# Changing a minibinder against an ArsR/SmtB family transcription factor

The target is a metalloregulator ArsR/SmtB family transcription factor from Gammaproteobacteria.

Target sequence: MNQIDISPLALFKCLAQDTRLKTLLLLSEKGPLCVCDLTESLKLSQPKISRHLADLRACQLVTDERRGKWVYYHLNPALPHWVTSVLNTTLNNNSEYLGEALSQLCCATTCD

Starting binder: GPVSEEEIDRAMEVIYEVYQRAKKSGKSYRVFIEEAERELRRRGFSERLVRAVIEFLLRAGESYYTPGMFVDMYEFLRRKLQ

Modelled complex:
């Protein structure tokens, strides 16, 4: 699999939005996730989550996979190591930034 | 003129409301499309936006009649209208 080439500026521009950063960190820790999981975890409307997922996909930071009628999102497996290292370091040193979002995933129902 | 990101965001909320009602009532994809168009026009969204939404829904087809279509719809509208 060829790795994508993403500049540091492009990465940080894409992540310079609270919801996108939280979404990506959740996917890094708990992916794959569907829109419903993220909606419940982040307590935002489904259209807002959908917009941010579209932005993350346009940045090539996430990809999706169909499982039957549901679509699941995860980190793009073609991300270079330095990008995944940034995400892991951020998550490991800032777990409080996600607040209750991770615990909400433990209790989330599946997408309908 | 170009459709603003704010108009797209507002339209997505309206379409989702129609989607939820249609799914709860067991309405077909065709009926959902008709209701979405009617509601968008009733709320005064631009003709360019309404036509782009209908174009997306007709091209996507019934297999996309799930919550996941809204990610693809937003991406399509942004590319088409901006």
């Amino acid at each position: 699999m060829n790795q994508i080439d993403i500049s540091p500026l492009a990465l940080f521009k894409c992540l310079a939005q609270d919801t996108r950063l939280k979404t990506l960190l959740l996917l890094s820790e708990k992916g794959p996730l569907c829109v419903c999981d993220l909606t419940e975890s982040l307590k935002l409307s489904q259209p807002k989550i959908s917009r941010h997922l579209a932005d993350l996909r346009a940045c090539q930071l996430v990809t999706d996979e169909r499982r039957g009628k549901w679509v699941y999102y995860h980190l793009n497996p073609a991300l270079p190591h330095w990008v995944t290292s940034v995400l892991n370091t951020t998550l490991n040193n800032n777990s409080e930034y996600l607040g209750e979002a991770l615990s909400q995933l433990c209790c989330a129902t599946t997408c309908d | 003129g170009p459709v603003s990101e704010e108009e797209i965001d507002r339209a997505m909320e309206v379409i989702y409301e129609v989607y939820q009602r249609a799914k709860k009532s067991g309405k077909s994809y065709r009926v959902f499309i008709e209701e979405a168009e009617r509601e968008l026009r009733r709320r005064g969204f631009s003709e360019r936006l309404v036509r782009a939404v209908i174009e997306f829904l007709l091209r996507a087809g019934e297999s996309y009649y799930t919550p996941g279509m809204f990610v693809d719809m937003y991406e399509f509208l942004r590319r088409k209208l901006q």

All structures and outcomes here come from computation, and none has been measured in an experiment.

## Mutant 1: Met13

Q: Glu13, in the binder's first helix, hydrogen-bonds to the target's Ser45 and rests against its Pro47. Methionine in place of Glu13: keep or toss?

A: Toss; predicted binding is far worse than for the parent, meaning the best design so far. Methionine still meets Pro47, but the bond to Ser45 is gone, which suggests that this spot needs a good hydrogen-bond acceptor.

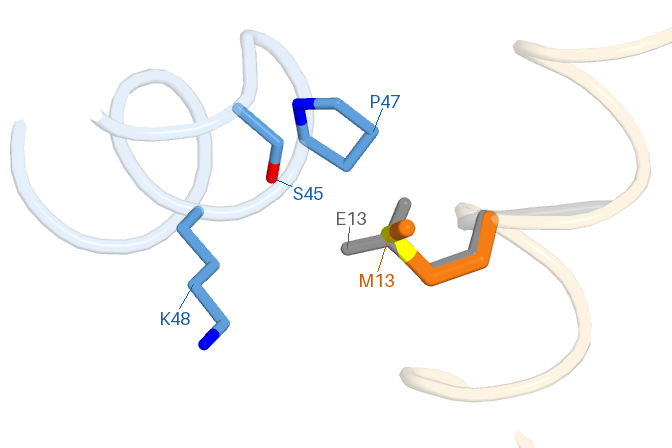
Methionine in place of Glu13 beside Ser45, Pro47 and Lys48, with the old side chain gray, the new one orange and target residues blue. Only one of the repeated predictions is pictured each time, with dashes for its possible hydrogen bonds; the description keeps to bonds found in a majority of the models.

## Mutant 2: Asp5, Gly13 and Asp67

Q: Besides Glu13, the binder uses Glu5 to pair with the target's Arg51, and Pro67, in helix 4, to touch its Trp70 and make a backbone hydrogen bond with its Gln46. Where does a mutant with aspartate in place of Glu5, glycine in place of Glu13 and aspartate in place of Pro67 stand?

A: Behind the parent, as predicted. Both aspartates keep the old polar links, but Gly13 cannot bond to Ser45, the Trp70 contact goes, and the binder's Tyr16 loses its hydrogen bond to Gln46. Any of these may contribute.

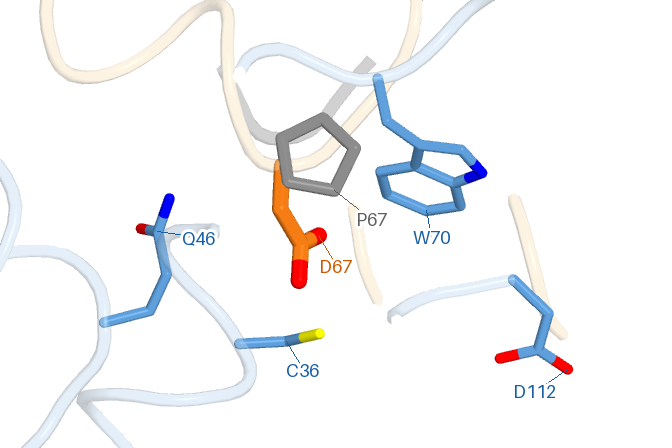
Aspartate in place of Pro67, with the target's Gln46 and Trp70.

## Mutant 3: His13 and Tyr70

Q: The binder's Phe70, in helix 4, grazes the target's Gln46 and Ser50, near Glu13's partner Ser45. With histidine in place of Glu13 and tyrosine in place of Phe70, how well does it bind?

A: Probably far less well, since no reliable bound arrangement is predicted. Losing Glu13 is a plausible cause, though the added hydroxyl cannot be cleared.

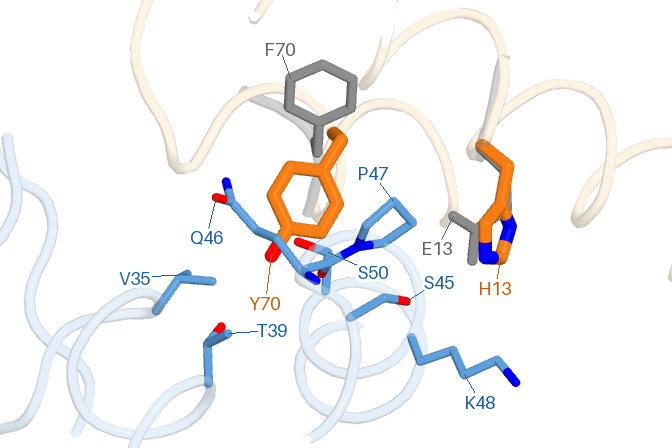
Histidine in place of Glu13 and tyrosine in place of Phe70, laid onto the parent's pose near the target's Ser45, Gln46 and Pro47.

## Mutant 4: Tyr9, Val67 and Ile71

Q: The binder's Asp9, in helix 1, forms a salt bridge with the target's Arg51. Its Pro67 meets the target's Gln46 and Trp70, and its Val71, in helix 4, nestles among the target's Ser50, Leu53, Ala54 and Tyr73. What's the verdict on tyrosine in place of Asp9, valine in place of Pro67 and isoleucine in place of Val71?

A: Very unfavourable in the prediction, which finds no trustworthy complex. A lost charge pair or crowding by isoleucine could be responsible.

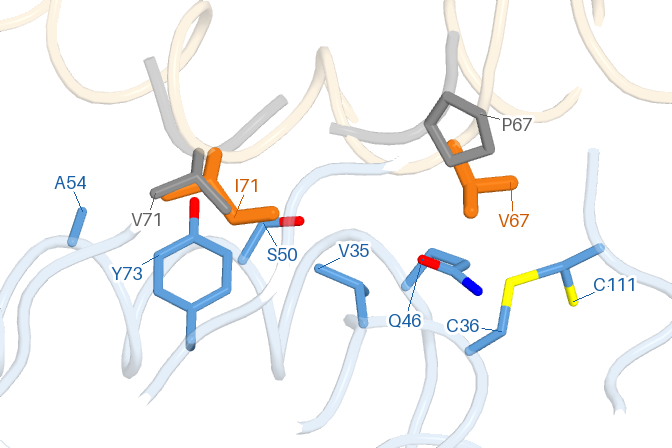
Isoleucine in place of Val71 and valine in place of Pro67, with the target's Gln46, Ser50, Ala54 and Tyr73.

## Mutant 5: Glu67

Q: Is binding preserved with only glutamate in place of Pro67, the binder residue against the target's Gln46 and Trp70?

A: Preserved and improved, by prediction, so this mutant becomes the parent. The backbone bond to Gln46 remains, and the binder's Phe70 now leans on Gln46 too, while the Trp70 contact and Tyr16's hydrogen bond disappear. A flexible polar residue may let helix 4 settle better, though the contacts do not clearly explain the gain.

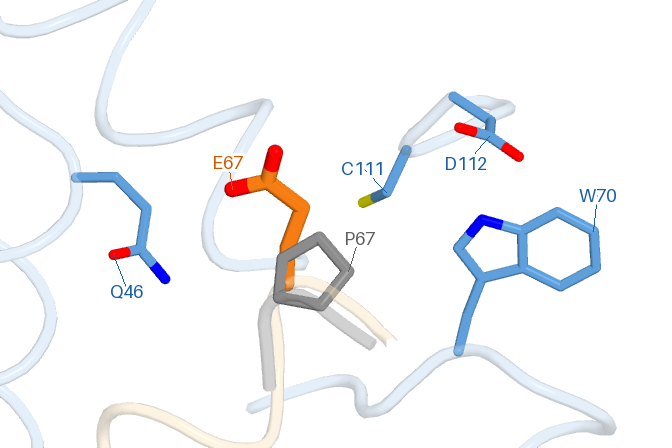
Glutamate in place of Pro67, with the target's Gln46 and Trp70.

## Mutant 6: Leu74

Q: The binder's Tyr74, in helix 4, lies against the target's Arg51 and Ala54. Would you expect leucine in place of Tyr74 to loosen the hold?

A: Yes, the modelled hold loosens greatly. Leucine touches the same residues, but the binder's Glu13 loses its bond to the target's Ser45. A flat ring probably fits along the arginine better than a branched chain does.

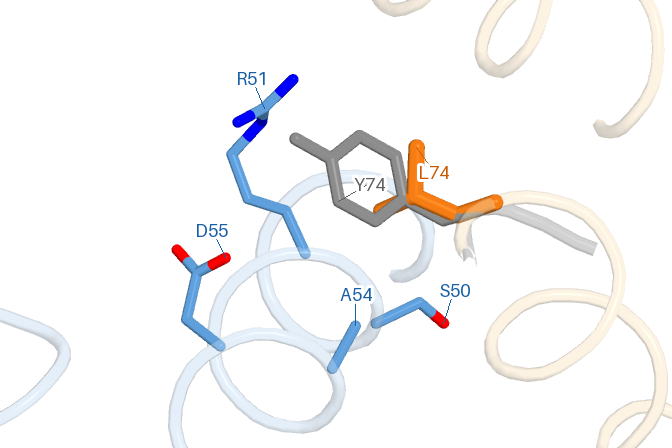
Leucine in place of Tyr74, with the target's Arg51 and Ala54.

## Mutant 7: Ala13, Gly16 and Asn71

Q: The binder's Glu13 and Tyr16 cover the target's loop residue Ser45 and neighbouring Gln46 and Pro47, while its Val71 sits by the target's Leu53 and Ala54. Alanine in place of Glu13, glycine in place of Tyr16 and asparagine in place of Val71: keep or toss?

A: Toss; predicted binding falls steeply, with no dependable docking. Stripping two contact side chains and putting an amide in a largely nonpolar site could each do harm.

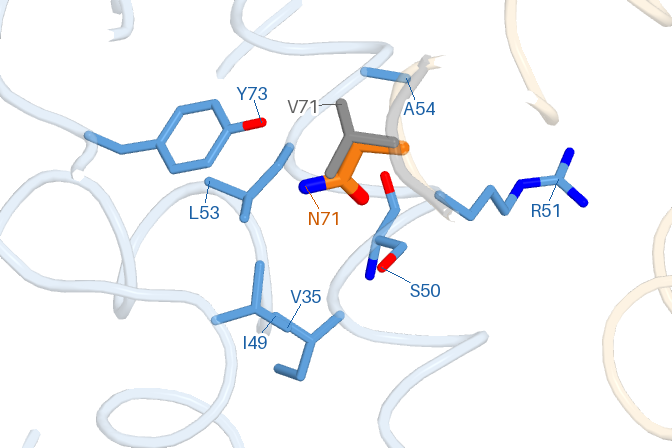
Asparagine in place of Val71, laid onto the parent's pose among the target's Ser50, Leu53, Ala54 and Tyr73.

## Mutant 8: Gly66 and Phe74

Q: The binder's loop residue Thr66 touches the target's Lys69 and bonds to its backbone, and Tyr74 covers the target's Arg51 and Ala54. Where does glycine in place of Thr66, with phenylalanine in place of Tyr74, leave the design?

A: Ahead of the parent in predicted binding, so both changes carry forward. Phe74 keeps the ring's contacts, and Glu67 gains another hydrogen bond to the target's Gln46. Gly66 makes no lasting contact, and the binder's Tyr64 eases off the target's Arg66. A more flexible loop may help, but neither change can be credited alone.

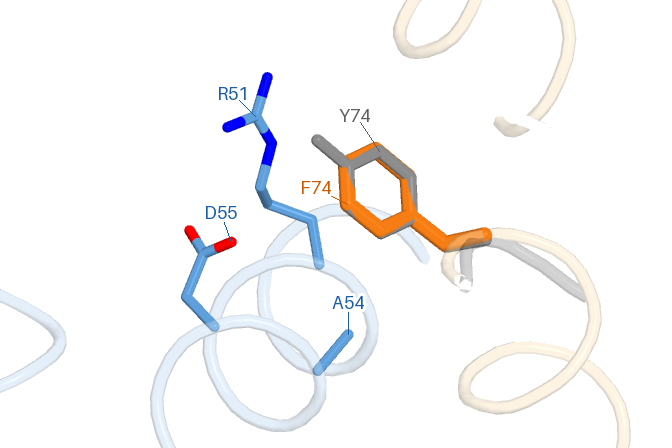
Phenylalanine in place of Tyr74, with the target's Arg51, Ala54 and Asp55.

## Mutant 9: Tyr12, Trp64 and Lys74

Q: The binder's Met12 and Tyr64 only brush the target's Pro47 and Arg66, respectively, while Phe74 rests on its Arg51 and Ala54. With tyrosine in place of Met12, tryptophan in place of Tyr64 and lysine in place of Phe74, how well does it bind?

A: Probably far less well; the model cannot place it with confidence. Lysine would put a positive charge beside Arg51, and the two bulkier residues may add crowding.

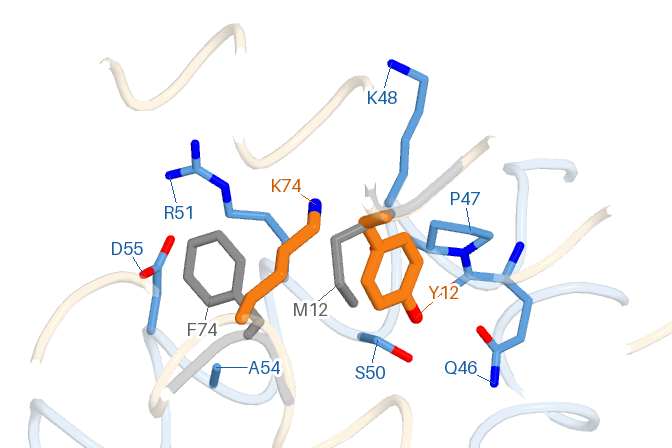
Lysine in place of Phe74 and tyrosine in place of Met12, laid onto the parent's pose near the target's Pro47, Arg51 and Ala54.

## Mutant 10: Phe71

Q: The target's Ser50, Leu53, Ala54 and Tyr73 surround the binder's Val71. What's the verdict on phenylalanine in place of Val71?

A: Strongly unfavourable for predicted binding, with no convincing complex. This change stands alone, so the site probably lacks room for a ring. The isoleucine and asparagine mutants also fit a need for something small and nonpolar.

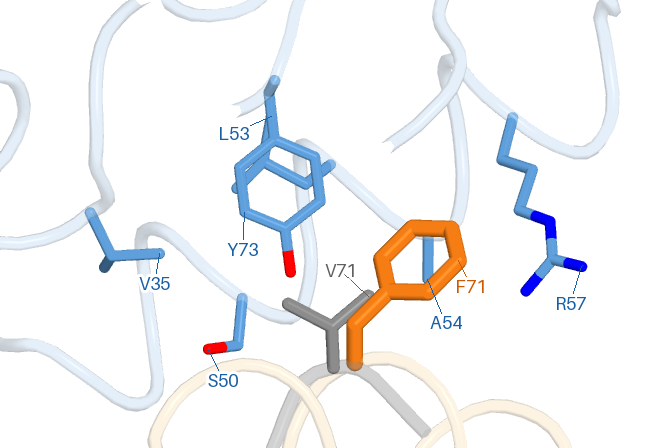
Phenylalanine in place of Val71, with the target's Ser50, Leu53, Ala54 and Tyr73.

## Mutant 11: Gly11

Q: The binder's Ala11, in helix 1, has no regular contact with the target. Is binding preserved with glycine in place of Ala11?

A: No, predicted binding is greatly reduced, and the binder docks differently. Glycine makes no contact either, so the effect is presumably indirect: it may destabilize the helix that presents Asp9, Glu13 and Tyr16.

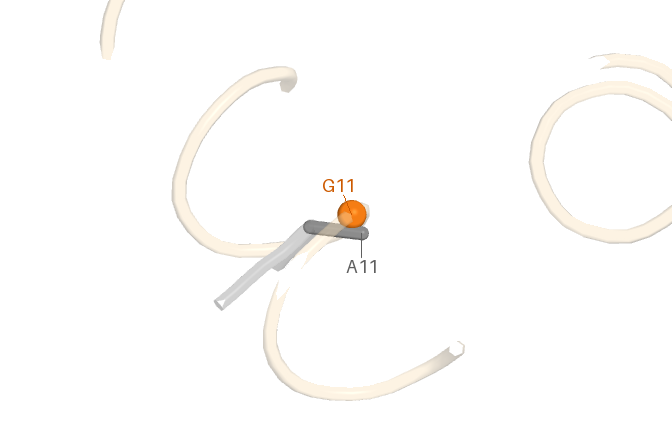
Glycine in place of Ala11, with the old binder laid onto the new pose and no target residue near enough to draw.

## Mutant 12: Ala68 and Asp78

Q: In helix 4, the binder's Gly68 skims the target's Val71, and its Arg78 pairs with the target's Asp55 while lying near the like-charged Arg51. Would you expect alanine in place of Gly68 and aspartate in place of Arg78 to loosen the hold?

A: Yes, the predicted hold is far looser. The binder shifts, bringing Ala68 against the target's Tyr73 and leaving Asp78 without a partner. Glu67 and Phe70 lose their hold on the target's Gln46, although Tyr16 regains its bond there. The shift may matter more than either side chain's own chemistry.

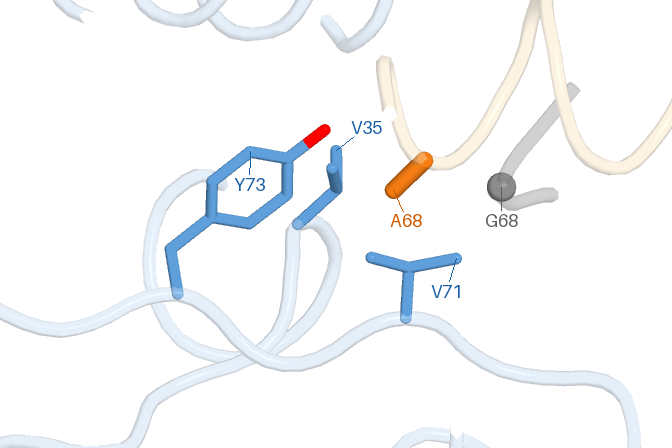
Alanine in place of Gly68, with the target's Val35, Val71 and Tyr73.

## Mutant 13: Met5 and Phe72

Q: The binder's Glu5 and Asp72 form salt bridges with the target's Arg51 and Arg57, respectively. Methionine in place of Glu5 and phenylalanine in place of Asp72: keep or toss?

A: Either; predicted binding is about the same, and the parent stays. Met5 hardly reaches Arg51, while Phe72 lies against Arg57. Both bridges seem dispensable, perhaps because the binder's Asp9 and Glu75 serve the same arginines.

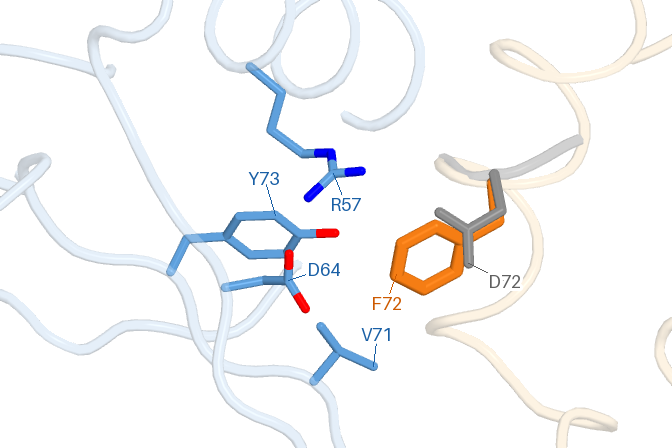
Phenylalanine in place of Asp72, with the target's Arg57 and Tyr73.

## Mutant 14: Ala13, Met70 and Tyr74

Q: The binder's Glu13 bonds to the target's Ser45, its Phe70 rests on Gln46, and its Phe74 on Arg51 and Ala54. Where does a mutant with alanine in place of Glu13, methionine in place of Phe70 and tyrosine in place of Phe74 stand?

A: Far behind the parent in the prediction. Tyr74 adds a hydrogen bond to Arg51, but Ala13 and Met70 make only glancing contacts, and Glu67 loses its backbone bond to Gln46. As in earlier mutants, losing the Ser45 bond is a likely contributor.

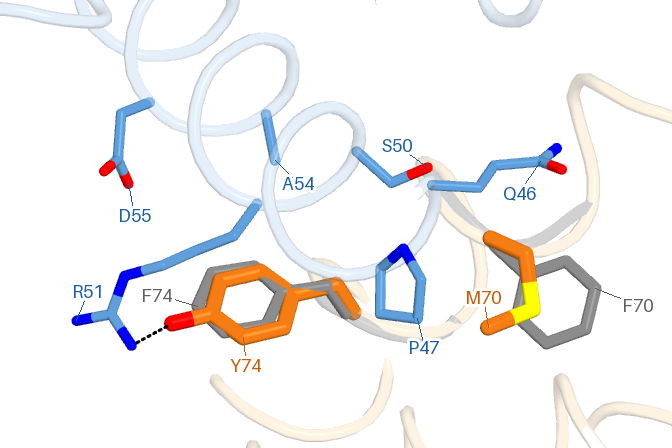
Tyrosine in place of Phe74 and methionine in place of Phe70, with the target's Gln46, Ser50, Arg51 and Ala54.

## Mutant 15: Tyr9, Leu74 and Met75

Q: The binder's Asp9 and Phe74 both meet the target's Arg51, and its Glu75 pairs with the target's Arg57. With tyrosine in place of Asp9, leucine in place of Phe74 and methionine in place of Glu75, how well does it bind?

A: Probably far less well. Tyr9 hydrogen-bonds to Arg51, Leu74 keeps the old contacts, and Met75 touches the target's Ala54 and Arg57. However, the salt bridges from positions 5, 9 and 75 vanish, as does Glu13's bond to the target's Ser45. The new packing apparently cannot replace them, and leucine was already costly alone.

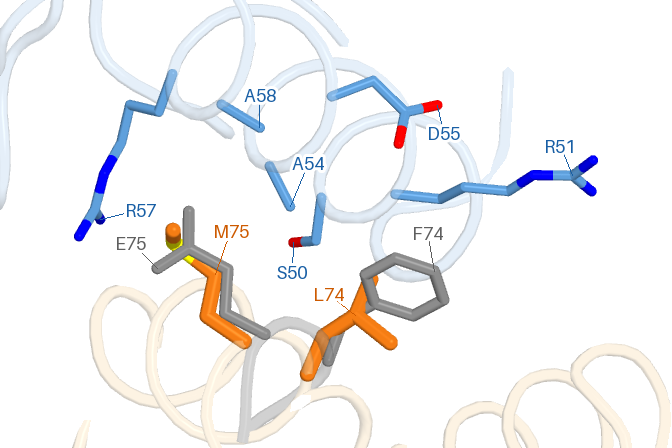
Leucine in place of Phe74 and methionine in place of Glu75, with the target's Arg51, Ala54 and Arg57.

## Mutant 16: Ser64, Ala68 and Asp78

Q: The binder's Tyr64 and Gly68 lightly touch the target's Arg66 and Val71, respectively, and its Arg78 sits by the target's Asp55 and Arg51. What's the verdict on serine in place of Tyr64, alanine in place of Gly68 and aspartate in place of Arg78?

A: Highly favourable for predicted binding, making this the new parent. Ala68 presses on the target's Val71, and Asp78 pairs with Arg51 despite lying near Asp55. Glu5 gives up its bridge to Arg51, and Phe74 trades the target's Ala54 for Pro47.

Only Ser64 separates this from mutant 12, yet it makes no steady contact. Removing the bulky loop tyrosine may let the other two changes seat properly.

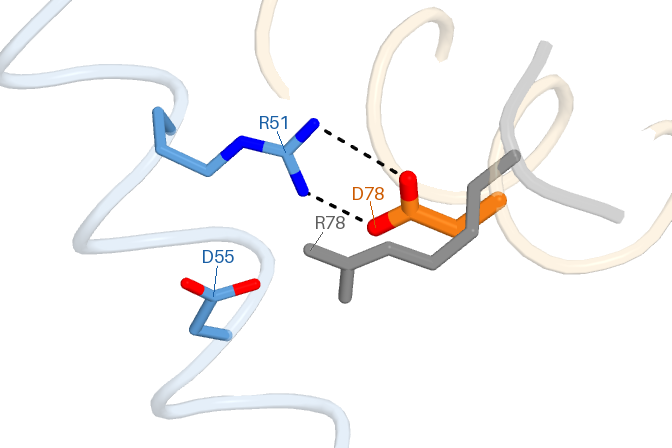
Aspartate in place of Arg78, with the target's Arg51 and Asp55.

## Mutant 17: Phe65 and Pro72

Q: The binder's loop residue Tyr65 has no stable target contact, while its Asp72 now bridges to the target's Arg57 and Arg66. Is binding preserved with phenylalanine in place of Tyr65 and proline in place of Asp72?

A: Yes, essentially preserved in the model, and the parent stays. Phe65 remains off the interface and Pro72 only grazes Arg57, again suggesting that the charge at 72 is optional.

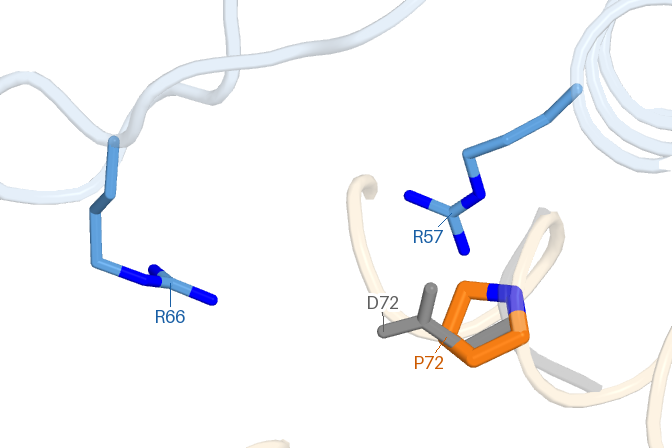
Proline in place of Asp72, with the target's Arg57 and Arg66.

## Mutant 18: Glu9

Q: The binder's Asp9 pairs with the target's Arg51. Would you expect glutamate in place of Asp9 to loosen the hold?

A: Yes, the computed hold loosens. Glu9 scarcely meets Arg51, and the binder's Glu5 stops resting on it. The charge is unchanged, so the longer side chain probably misplaces the carboxylate.

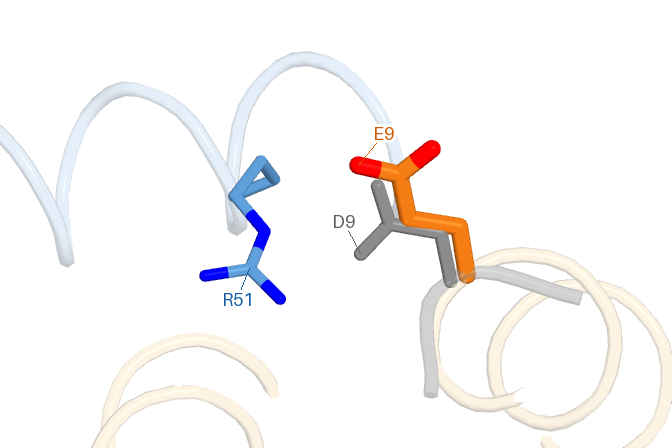
Glutamate in place of Asp9, with the target's Arg51.

## Mutant 19: Leu70

Q: In this parent, the binder's Phe70 only skims the target's Gln46 and Ser50. Leucine in place of Phe70: keep or toss?

A: Either; predicted binding is about level, so the parent stays. Leu70 rests on the target's Pro47 and Glu5 regains its bridge to the target's Arg51, while Glu67 loses its backbone bond to Gln46. These effects may cancel.

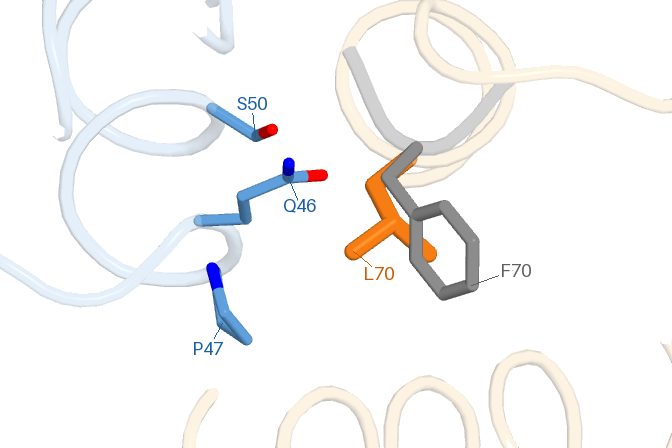
Leucine in place of Phe70, with the target's Gln46, Pro47 and Ser50.

## The best design

Mutant 16 is best overall, with a confidently modelled interface and far better predicted binding than the start. It carries Ser64, Gly66, Glu67, Ala68, Phe74 and Asp78.

Final binder: GPVSEEEIDRAMEVIYEVYQRAKKSGKSYRVFIEEAERELRRRGFSERLVRAVIEFLLRAGESSYGEAMFVDMFEFLDRKLQ

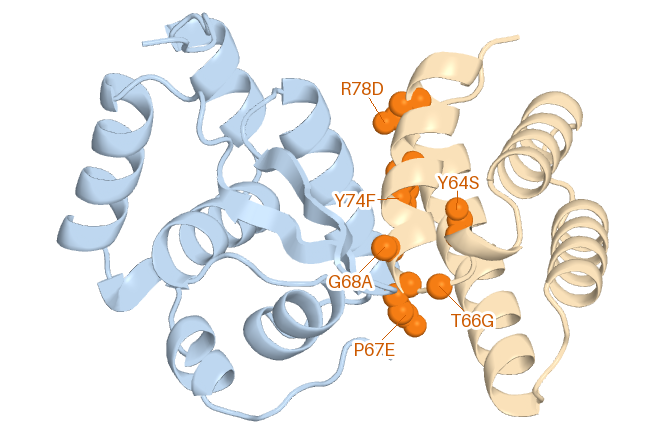
The whole final complex, with the target pale blue, the binder pale orange and side chains that differ from the start as orange spheres.

## What this target wants from a binder

The predictions favor a small nonpolar core: valine at binder position 71, among the target's Ser50, Leu53, Ala54 and Tyr73, and an aromatic ring at 74 along its Arg51. At the target's Ser45, Gln46 and Pro47, they favor glutamates at binder positions 13 and 67 for hydrogen bonding, with Tyr16 alongside.

Acidic binder residues face the target's arginines: a short aspartate at 9 for Arg51, and Glu75 for Arg57, though the latter is never changed alone. Asp78 and Ala68 are favored together when accompanied by Ser64. Binder positions 5, 65, 70 and 72 appear more tolerant.

The predictions argue against replacing the binder's Glu13, lengthening Asp9, enlarging Val71, removing the ring at 74, or putting glycine at 11 in the first helix.